# Designing a minibinder for an HTH arsR-type domain-containing protein

Bacterial target sequence: MTNQVFAALADPHRREILLRLATQGQLTTGELTADLNMSRQGATRHLLILQEAGLVHSHREGRTIYRKLNAEPLRGTTEWIQSLEIKWDAALDRLSSTYSDPTM

Starting binder sequence: SEKEKAKKAVEKIIDYLKIFIKQVEKEMAKGKDNDDIAIIIIIMALIGGFPLLPLAKIALKYKNDNKELLKYLKKQLKRLEKIRKLIQ

A model of the two together, with the target as the first chain:
């Protein structure tokens, strides 16, 4: 995952924008501002940051600008998540073991 | 205390796991494909922070079989609910 993608994902508003685009397809800036209770100026700044990171594509149809998720930069995030040493089952087994003894 | 910290962490993970399961079911009902659902799960794990990364990793393992993913997530929810009872 590039540093630019990681920096773009660091802000919770930008992560929420990406979720809306991922679940709802393409949206206008107005639709995003209405859903996320943010100013149009704030949403536009976040969208520019996401666009520079390659996470959002924008296209014009007439006078309307539509925003769409580009998932390609998230492939590095996928690989990073897959590389993590995570011991979920061992952690849950340890918790279960710790609190199962009635004499404790 | 350690016990109270463990209780809060388990409760938080239960809450997010329920949200994950509901979102996966919702997107499957819309007919989204496995790749789209995997992307949604990655974004949701990034929203939820570090404790959800194990679930995102597991979701990526099952990205080609959303029914098995749901089965696995629901199994983990039951495990956590039992642990929550033990911590009381």

All structures and binding effects here are model predictions, not experimental findings.

## Step 1: K30E, I40Y, L60V, Y72E

Problem: In the binder, K30 hydrogen-bonds to the backbone of target T23, I40 touches target A22 and T23, L60 covers target T78, I81 and Q82, and Y72 grazes target W88 and D89. What do these mutations do?

Solution: The variant comes out behind the starting design in the prediction. It has no reliable placement on the target, so the cause is unclear.

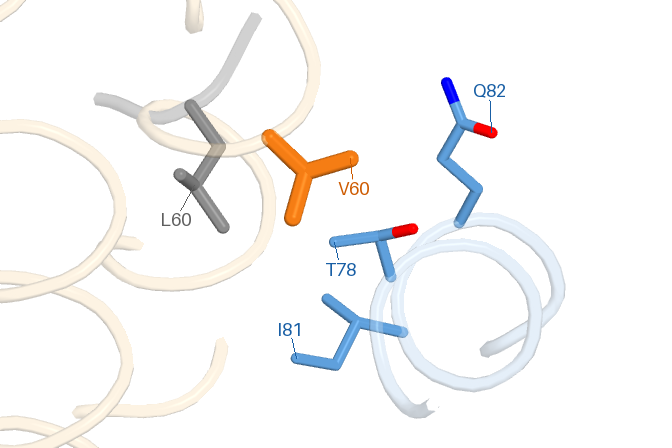
L60V beside target T78, I81 and Q82, with the old side chain gray, the new one orange and target residues blue. Here and below, any dashes link polar atoms that lie close in one sampled model; the description keeps to bonds found in a majority of the models.

## Step 2: A6H, L46F, L60V, D65N

Problem: A6 touches target Y99, L46 meets target L9 and R15, and loop residue D65 has no lasting contact. How do these mutations fare alongside L60V?

Solution: Computed binding goes up, making this the current lead. H6 hydrogen-bonds to target Y99 and reaches L95. F46 adds target F6, T77 and I81, while V60 keeps only T78. The larger rings plausibly fill hydrophobic space, though neither is tested alone.

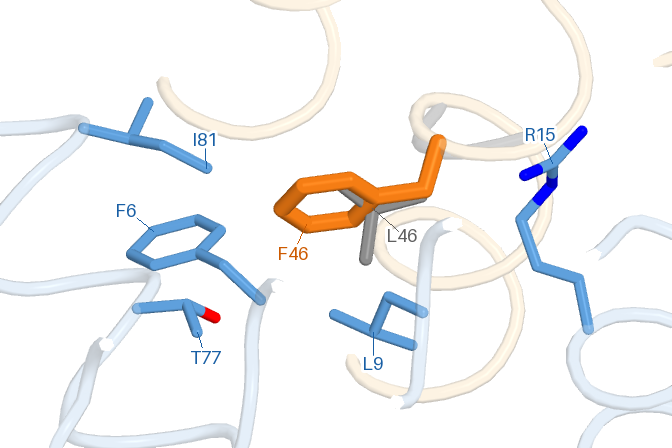
L46F with target F6, L9, R15, T77 and I81.

## Step 3: I13P, E27S, I42M

Problem: In helix 1, I13 rests on target W88 and E27 brushes target T23. I42, in helix 2, contacts target T78. How does binding respond?

Solution: The set is predicted to be very damaging, and no trustworthy complex emerges. Proline lacks the backbone NH a helix needs, making I13P a reasonable suspect.

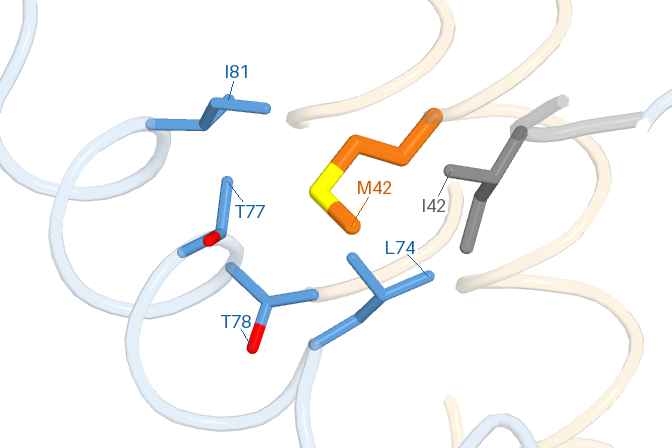
I42M near target L74, T77, T78 and I81.

## Step 4: P54M, I83V, L86Y

Problem: P54 lies against target I86 and W88, I83 against target L92, L95 and S96, and L86 against target Y99. What follows from resizing them?

Solution: This is a poorer predicted binder. M54 keeps its partners, V83 trades target L92 for Y99, and Y86 hydrogen-bonds to target D101. However, binder F46 loses target T77 and binder I47 loses target L19, which may outweigh gains at the edge.

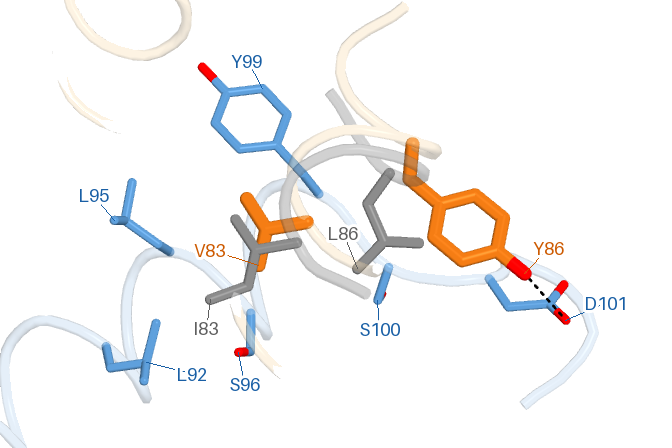
I83V and L86Y with target L92, L95, S96, Y99 and D101.

## Step 5: K30E, I43A, L80M

Problem: K30 now only skims target T23. I43 nestles among target L18, L19 and L74, and L80 meets target W88 and L92. Are these replacements tolerated?

Solution: Computed binding falls sharply. E30 makes no lasting contact and M80 keeps its partners, but A43 merely grazes target L74. Alanine probably leaves this leucine-rich patch underfilled.

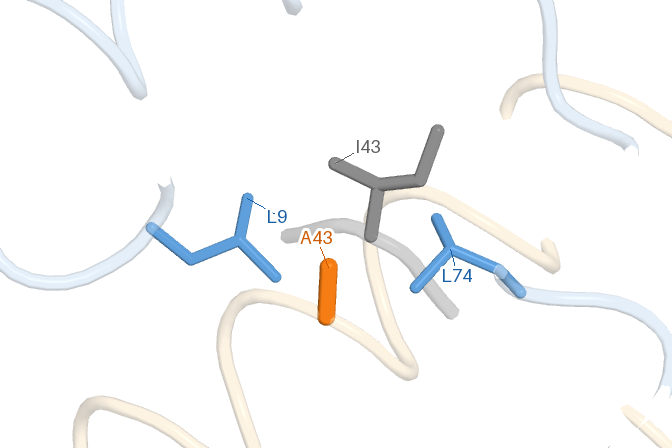
I43A near target L9 and L74, with the old binder laid onto the new pose.

## Step 6: I13P, I43V, R79L, I83V

Problem: I13, I43 and I83 all cover hydrophobic target residues. R79 forms salt bridges with target D89 and D93. What does this combination do?

Solution: It comes out far behind in the prediction, without a dependable binding arrangement. A proline in a helix, shorter hydrophobic side chains and the lost positive charge could each contribute.

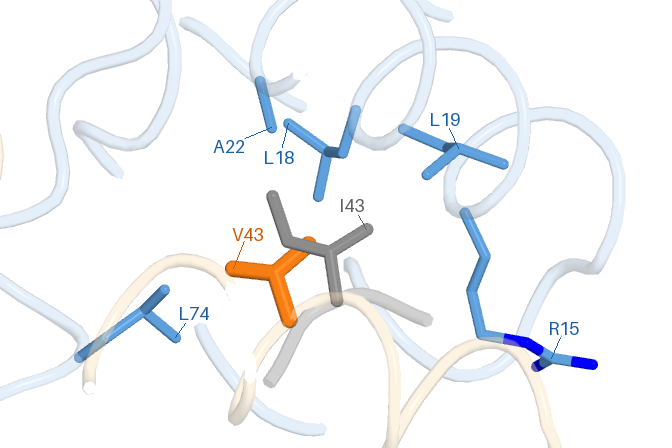
I43V among target L18, L19, A22 and L74.

## Step 7: K3R, I47F, A56S, K57E

Problem: K3 touches target Y99, and I47 touches target R15 and L19. In helix 3, A56 meets target I81 and K57 meets target Q82. Which way does binding move?

Solution: The mutations are predicted to weaken binding greatly, and the binder's position becomes uncertain. Crowding by F47, a hydroxyl against target I81 and the charge reversal are all possible causes.

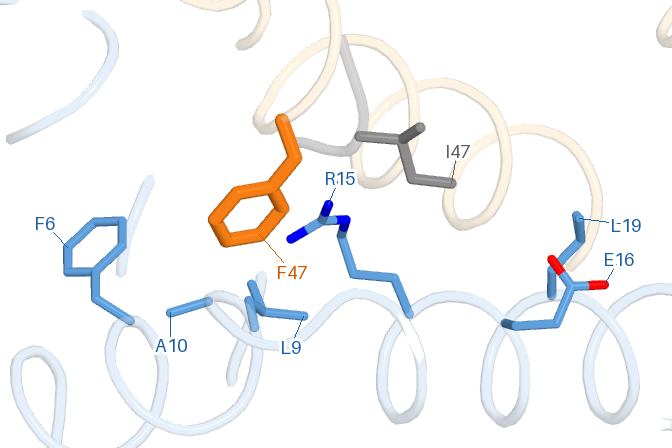
I47F near target F6, L9, R15 and L19.

## Step 8: K30A, R79W, L86Y

Problem: K30 skims target T23, R79 pairs with target D89 and D93, and L86 rests on target Y99. How do an alanine and two aromatic rings compare?

Solution: Computed binding goes down. A30 has no lasting contact, and Y86 extends to target S100 and D101. W79 touches target L92 and D93 but cannot form salt bridges, suggesting that this acidic spot prefers a positive charge.

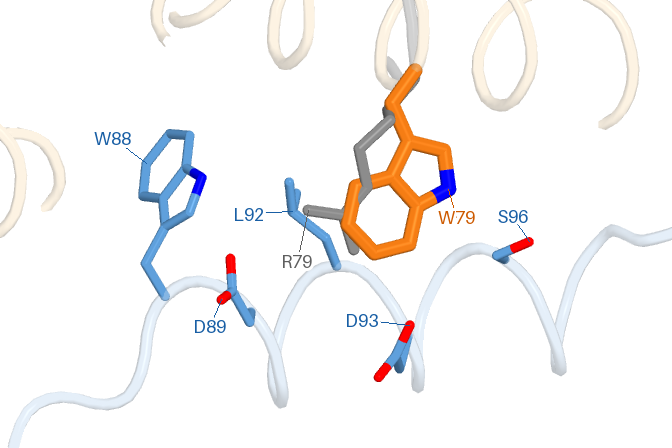
R79W beside target D89, L92 and D93.

## Step 9: E27K, V60I

Problem: E27 brushes target T23, and V60 touches target T78. What comes of reversing one charge and adding one carbon?

Solution: The result is a much poorer predicted binder. I60 adds target I81 and Q82, while K27 has no lasting contact and binder I39 loses target L74. These contacts do not readily explain so large a drop.

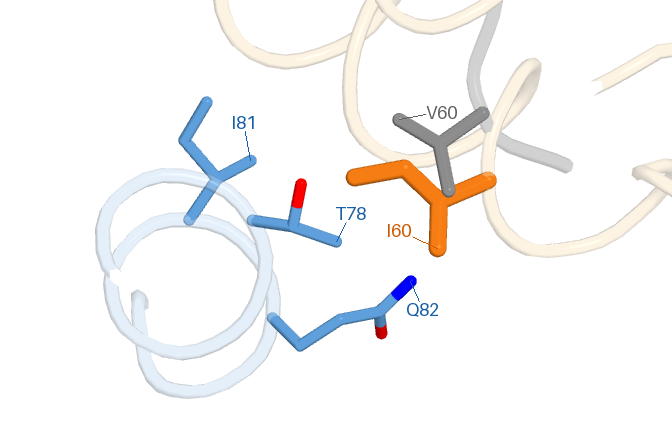
V60I with target T78, I81 and Q82.

## Step 10: I39L, I40Y

Problem: In helix 2, I39 contacts target A71 and L74, and I40 contacts target A22 and T23. What happens when both change?

Solution: The pair is predicted to be advantageous and gives the new current lead. L39 adds target E72 and R75, and Y40 hydrogen-bonds to the backbone of target A22. Binder Y16 gains target L19, while binder I43 leaves target L18 and L19, so the helices may settle into a better fit. I40Y also appears in step 1, so its value cannot be read from that group alone.

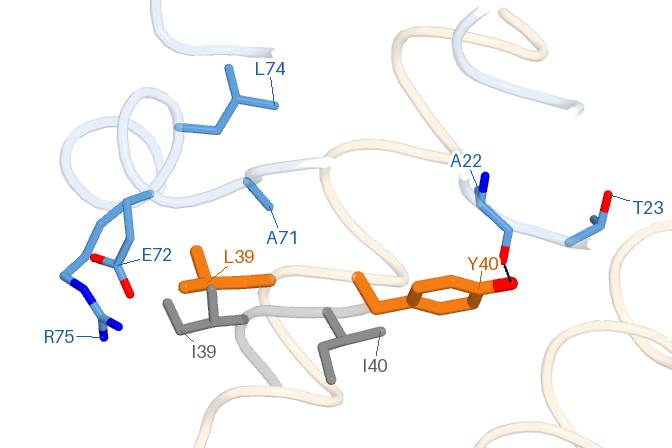
I39L and I40Y with target A22, A71, E72, L74 and R75, with the old binder laid onto the new pose.

## Step 11: D36G, F46G, P51R

Problem: D36 sits near the like charge of target E72, F46 covers target L9 and L74, and P51 grazes target W88. What is the net effect?

Solution: Predicted binding drops steeply, and no reliable complex forms. Any relief of repulsion is probably outweighed by losing the ring at 46 and putting flexible glycines into helix 2.

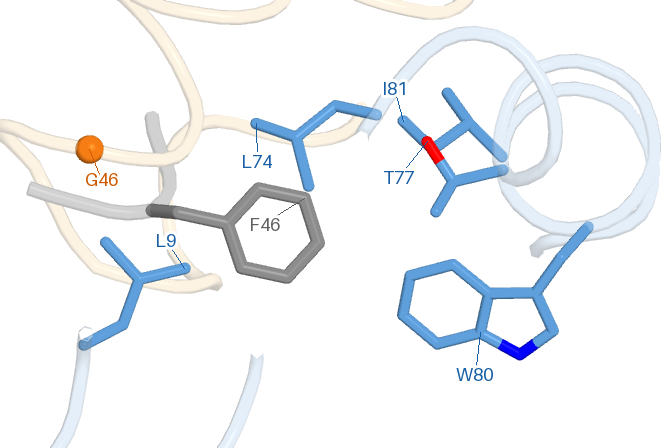
F46G near target L9, L74, T77 and I81, with the variant laid onto the earlier design's pose.

## Step 12: I47M, P51Q

Problem: I47 lies against target R15, L18 and L19, while P51 just reaches target W88. How do longer, more flexible side chains fare?

Solution: They come out far behind in the prediction, with the placement unresolved. Isoleucine's branched shape may matter, as may proline's rigidity near the start of helix 3.

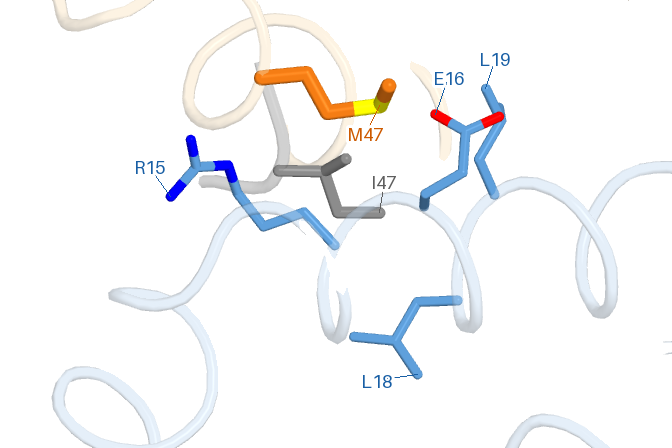
I47M beside target R15, L18 and L19.

## Step 13: K3R, K30E, L55F

Problem: K3 contacts target Y99, K30 now has no lasting partner, and L55 contacts target W88. What do these mutations bring?

Solution: They are predicted to strengthen binding, and this variant becomes the current lead. R3 and F55 keep the same partners, and E30 stays clear of the target. Their flat groups may give R3 and F55 a better fit against aromatic rings, but the contacts alone do not explain the gain.

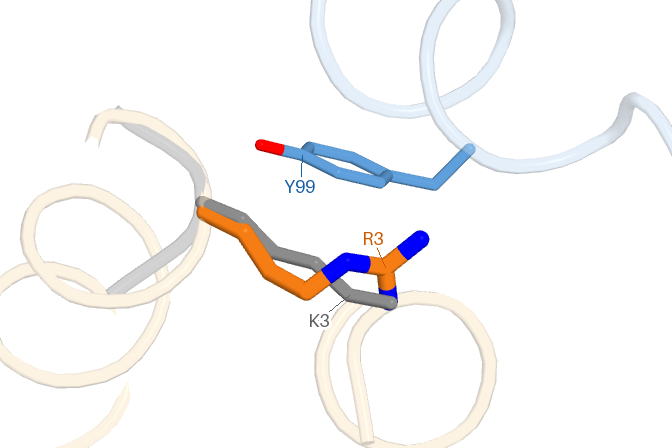
K3R beside target Y99.

## Step 14: L53Q, K57R, I83M

Problem: L53 touches target L84, K57 hydrogen-bonds to the backbone of target Q82 and L84, and I83 meets target L92, L95 and S96. How does the interface respond?

Solution: The trio is predicted to be severely damaging, leaving no credible docked structure. Polar glutamine may suit the leucine contact poorly, and arginine may not reproduce lysine's hydrogen bonds.

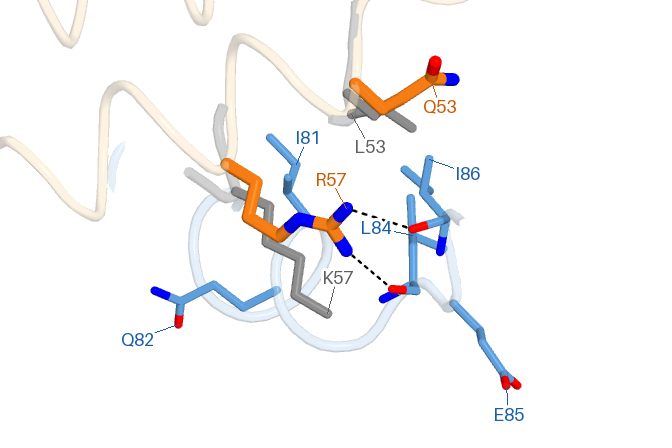
K57R and L53Q with target Q82, L84 and I86.

## Step 15: D33S, G48L

Problem: Neither loop residue D33 nor helix 2 residue G48 has a lasting target contact. Does changing them matter?

Solution: Computed binding goes down substantially. S33 stays out of contact, while L48 reaches target L19. Binder Y16 loses that leucine and binder Y40 loses its hydrogen bond, so the added bulk may displace useful neighbors.

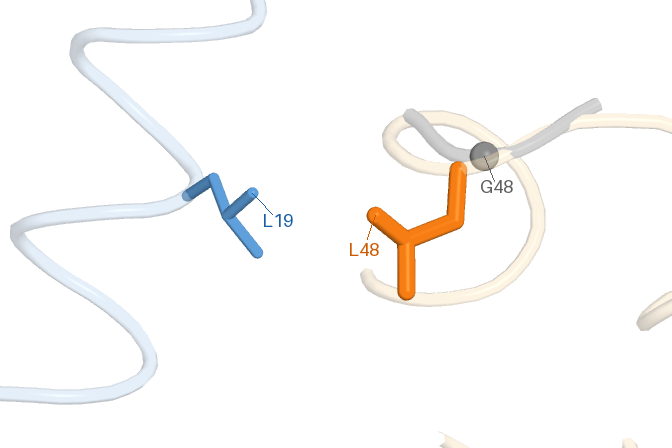
G48L beside target L19.

## Step 16: K12T, Q23V, P51L

Problem: K12 and Q23, in helix 1, have no lasting target partners, and P51 grazes target W88. What is the effect of replacing them?

Solution: This is a far poorer predicted binder. None of the new residues holds a contact, yet binder Y16 loses target L19 and binder Y40 loses target A22. The effect is probably indirect, perhaps because threonine and valine favor helices less.

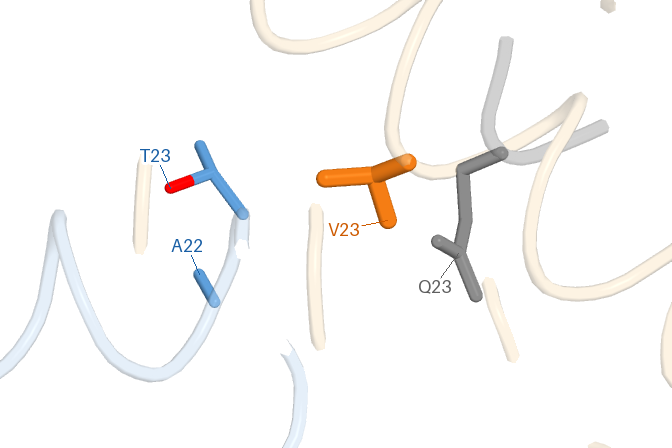
Q23V near target A22 and T23.

## Step 17: D35E, I43A, F46L

Problem: Loop residue D35 forms a salt bridge with target R75. I43 contacts target L69, A71 and L74, and F46 contacts target F6, L9, L74 and T77. How do the substitutes perform?

Solution: The variant falls far behind in the prediction. E35 preserves the salt bridge, but A43 only brushes target A71 and L74, and L46 keeps just L74. As in step 5, the hydrophobic center is probably underfilled.

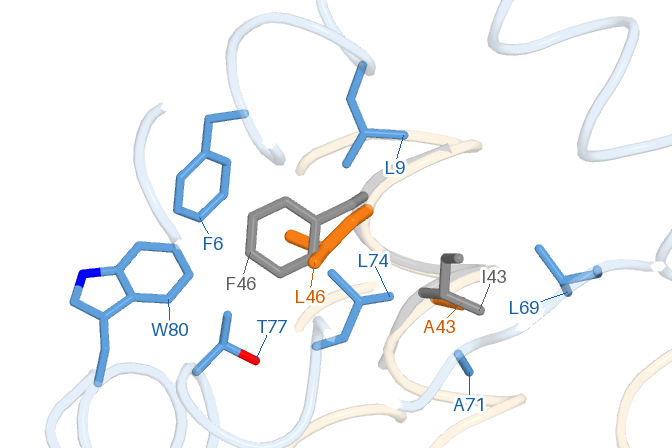
F46L and I43A with target F6, L9, L69, A71, L74 and T77.

## Step 18: D35W, I47M

Problem: D35 pairs with target R75. I47 touches target R15, L18 and L19, and its backbone hydrogen-bonds to R15. What does this pair do?

Solution: It is predicted to weaken binding greatly. W35 touches target A71, R75 and T78 but gives up the salt bridge, while M47 loses target L18 and the hydrogen bond. Either loss could be responsible.

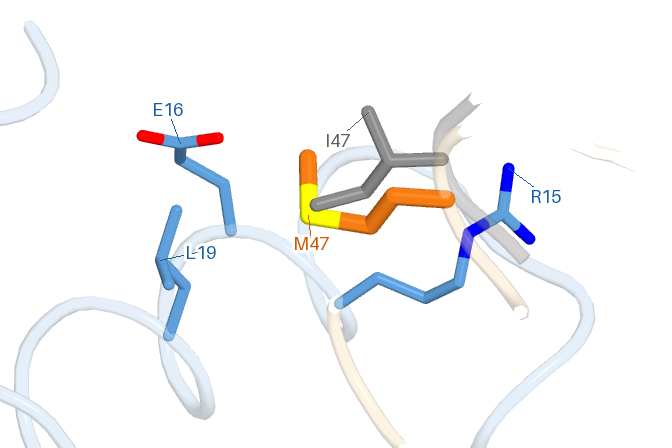
I47M with target R15 and L19, with the old binder laid onto the new pose.

## The resulting design

The best design is the lead from step 13, a far better predicted binder than the start. It carries K3R, A6H, K30E, I39L, I40Y, L46F, L55F, L60V and D65N, and its modelled interface is confident.

Final sequence: SEREKHKKAVEKIIDYLKIFIKQVEKEMAEGKDNDDIALYIIIMAFIGGFPLLPFAKIAVKYKNNNKELLKYLKKQLKRLEKIRKLIQ

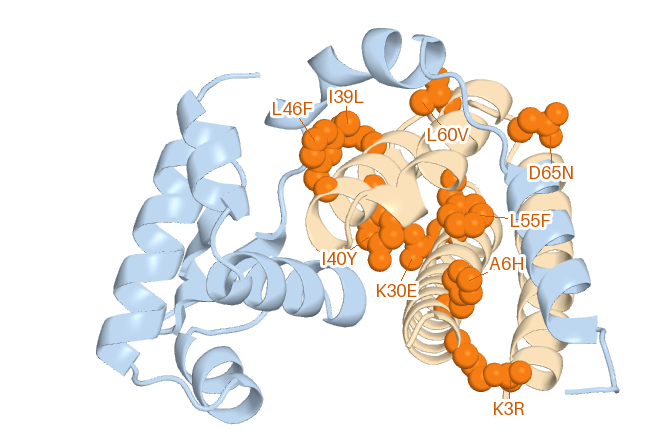
The final complex, with the target pale blue, the binder pale orange and side chains that differ from the start as orange spheres.

## What this target wants

The predictions favor a well-filled hydrophobic center on binder helix 2: L39, I43 and F46 around target L74, the ring of F46 reaching target F6 and L9, and I47 against target L18 and L19. They also favor binder P54, F55 and L80 around target W88, with binder R3, H6 and I83 along the target stretch from L92 to Y99.

The favored polar anchors are salt bridges from binder D35 to target R75 and from binder R79 to target D89, plus hydrogen bonds from binder Y40 and K57 to the target backbone.

Predicted binding suffers in variants that shrink binder positions 43 or 46, replace I47 or P51, enlarge G48, put proline at 13 or trade salt bridges for bulk. Because every step combines mutations, these preferences remain inferences.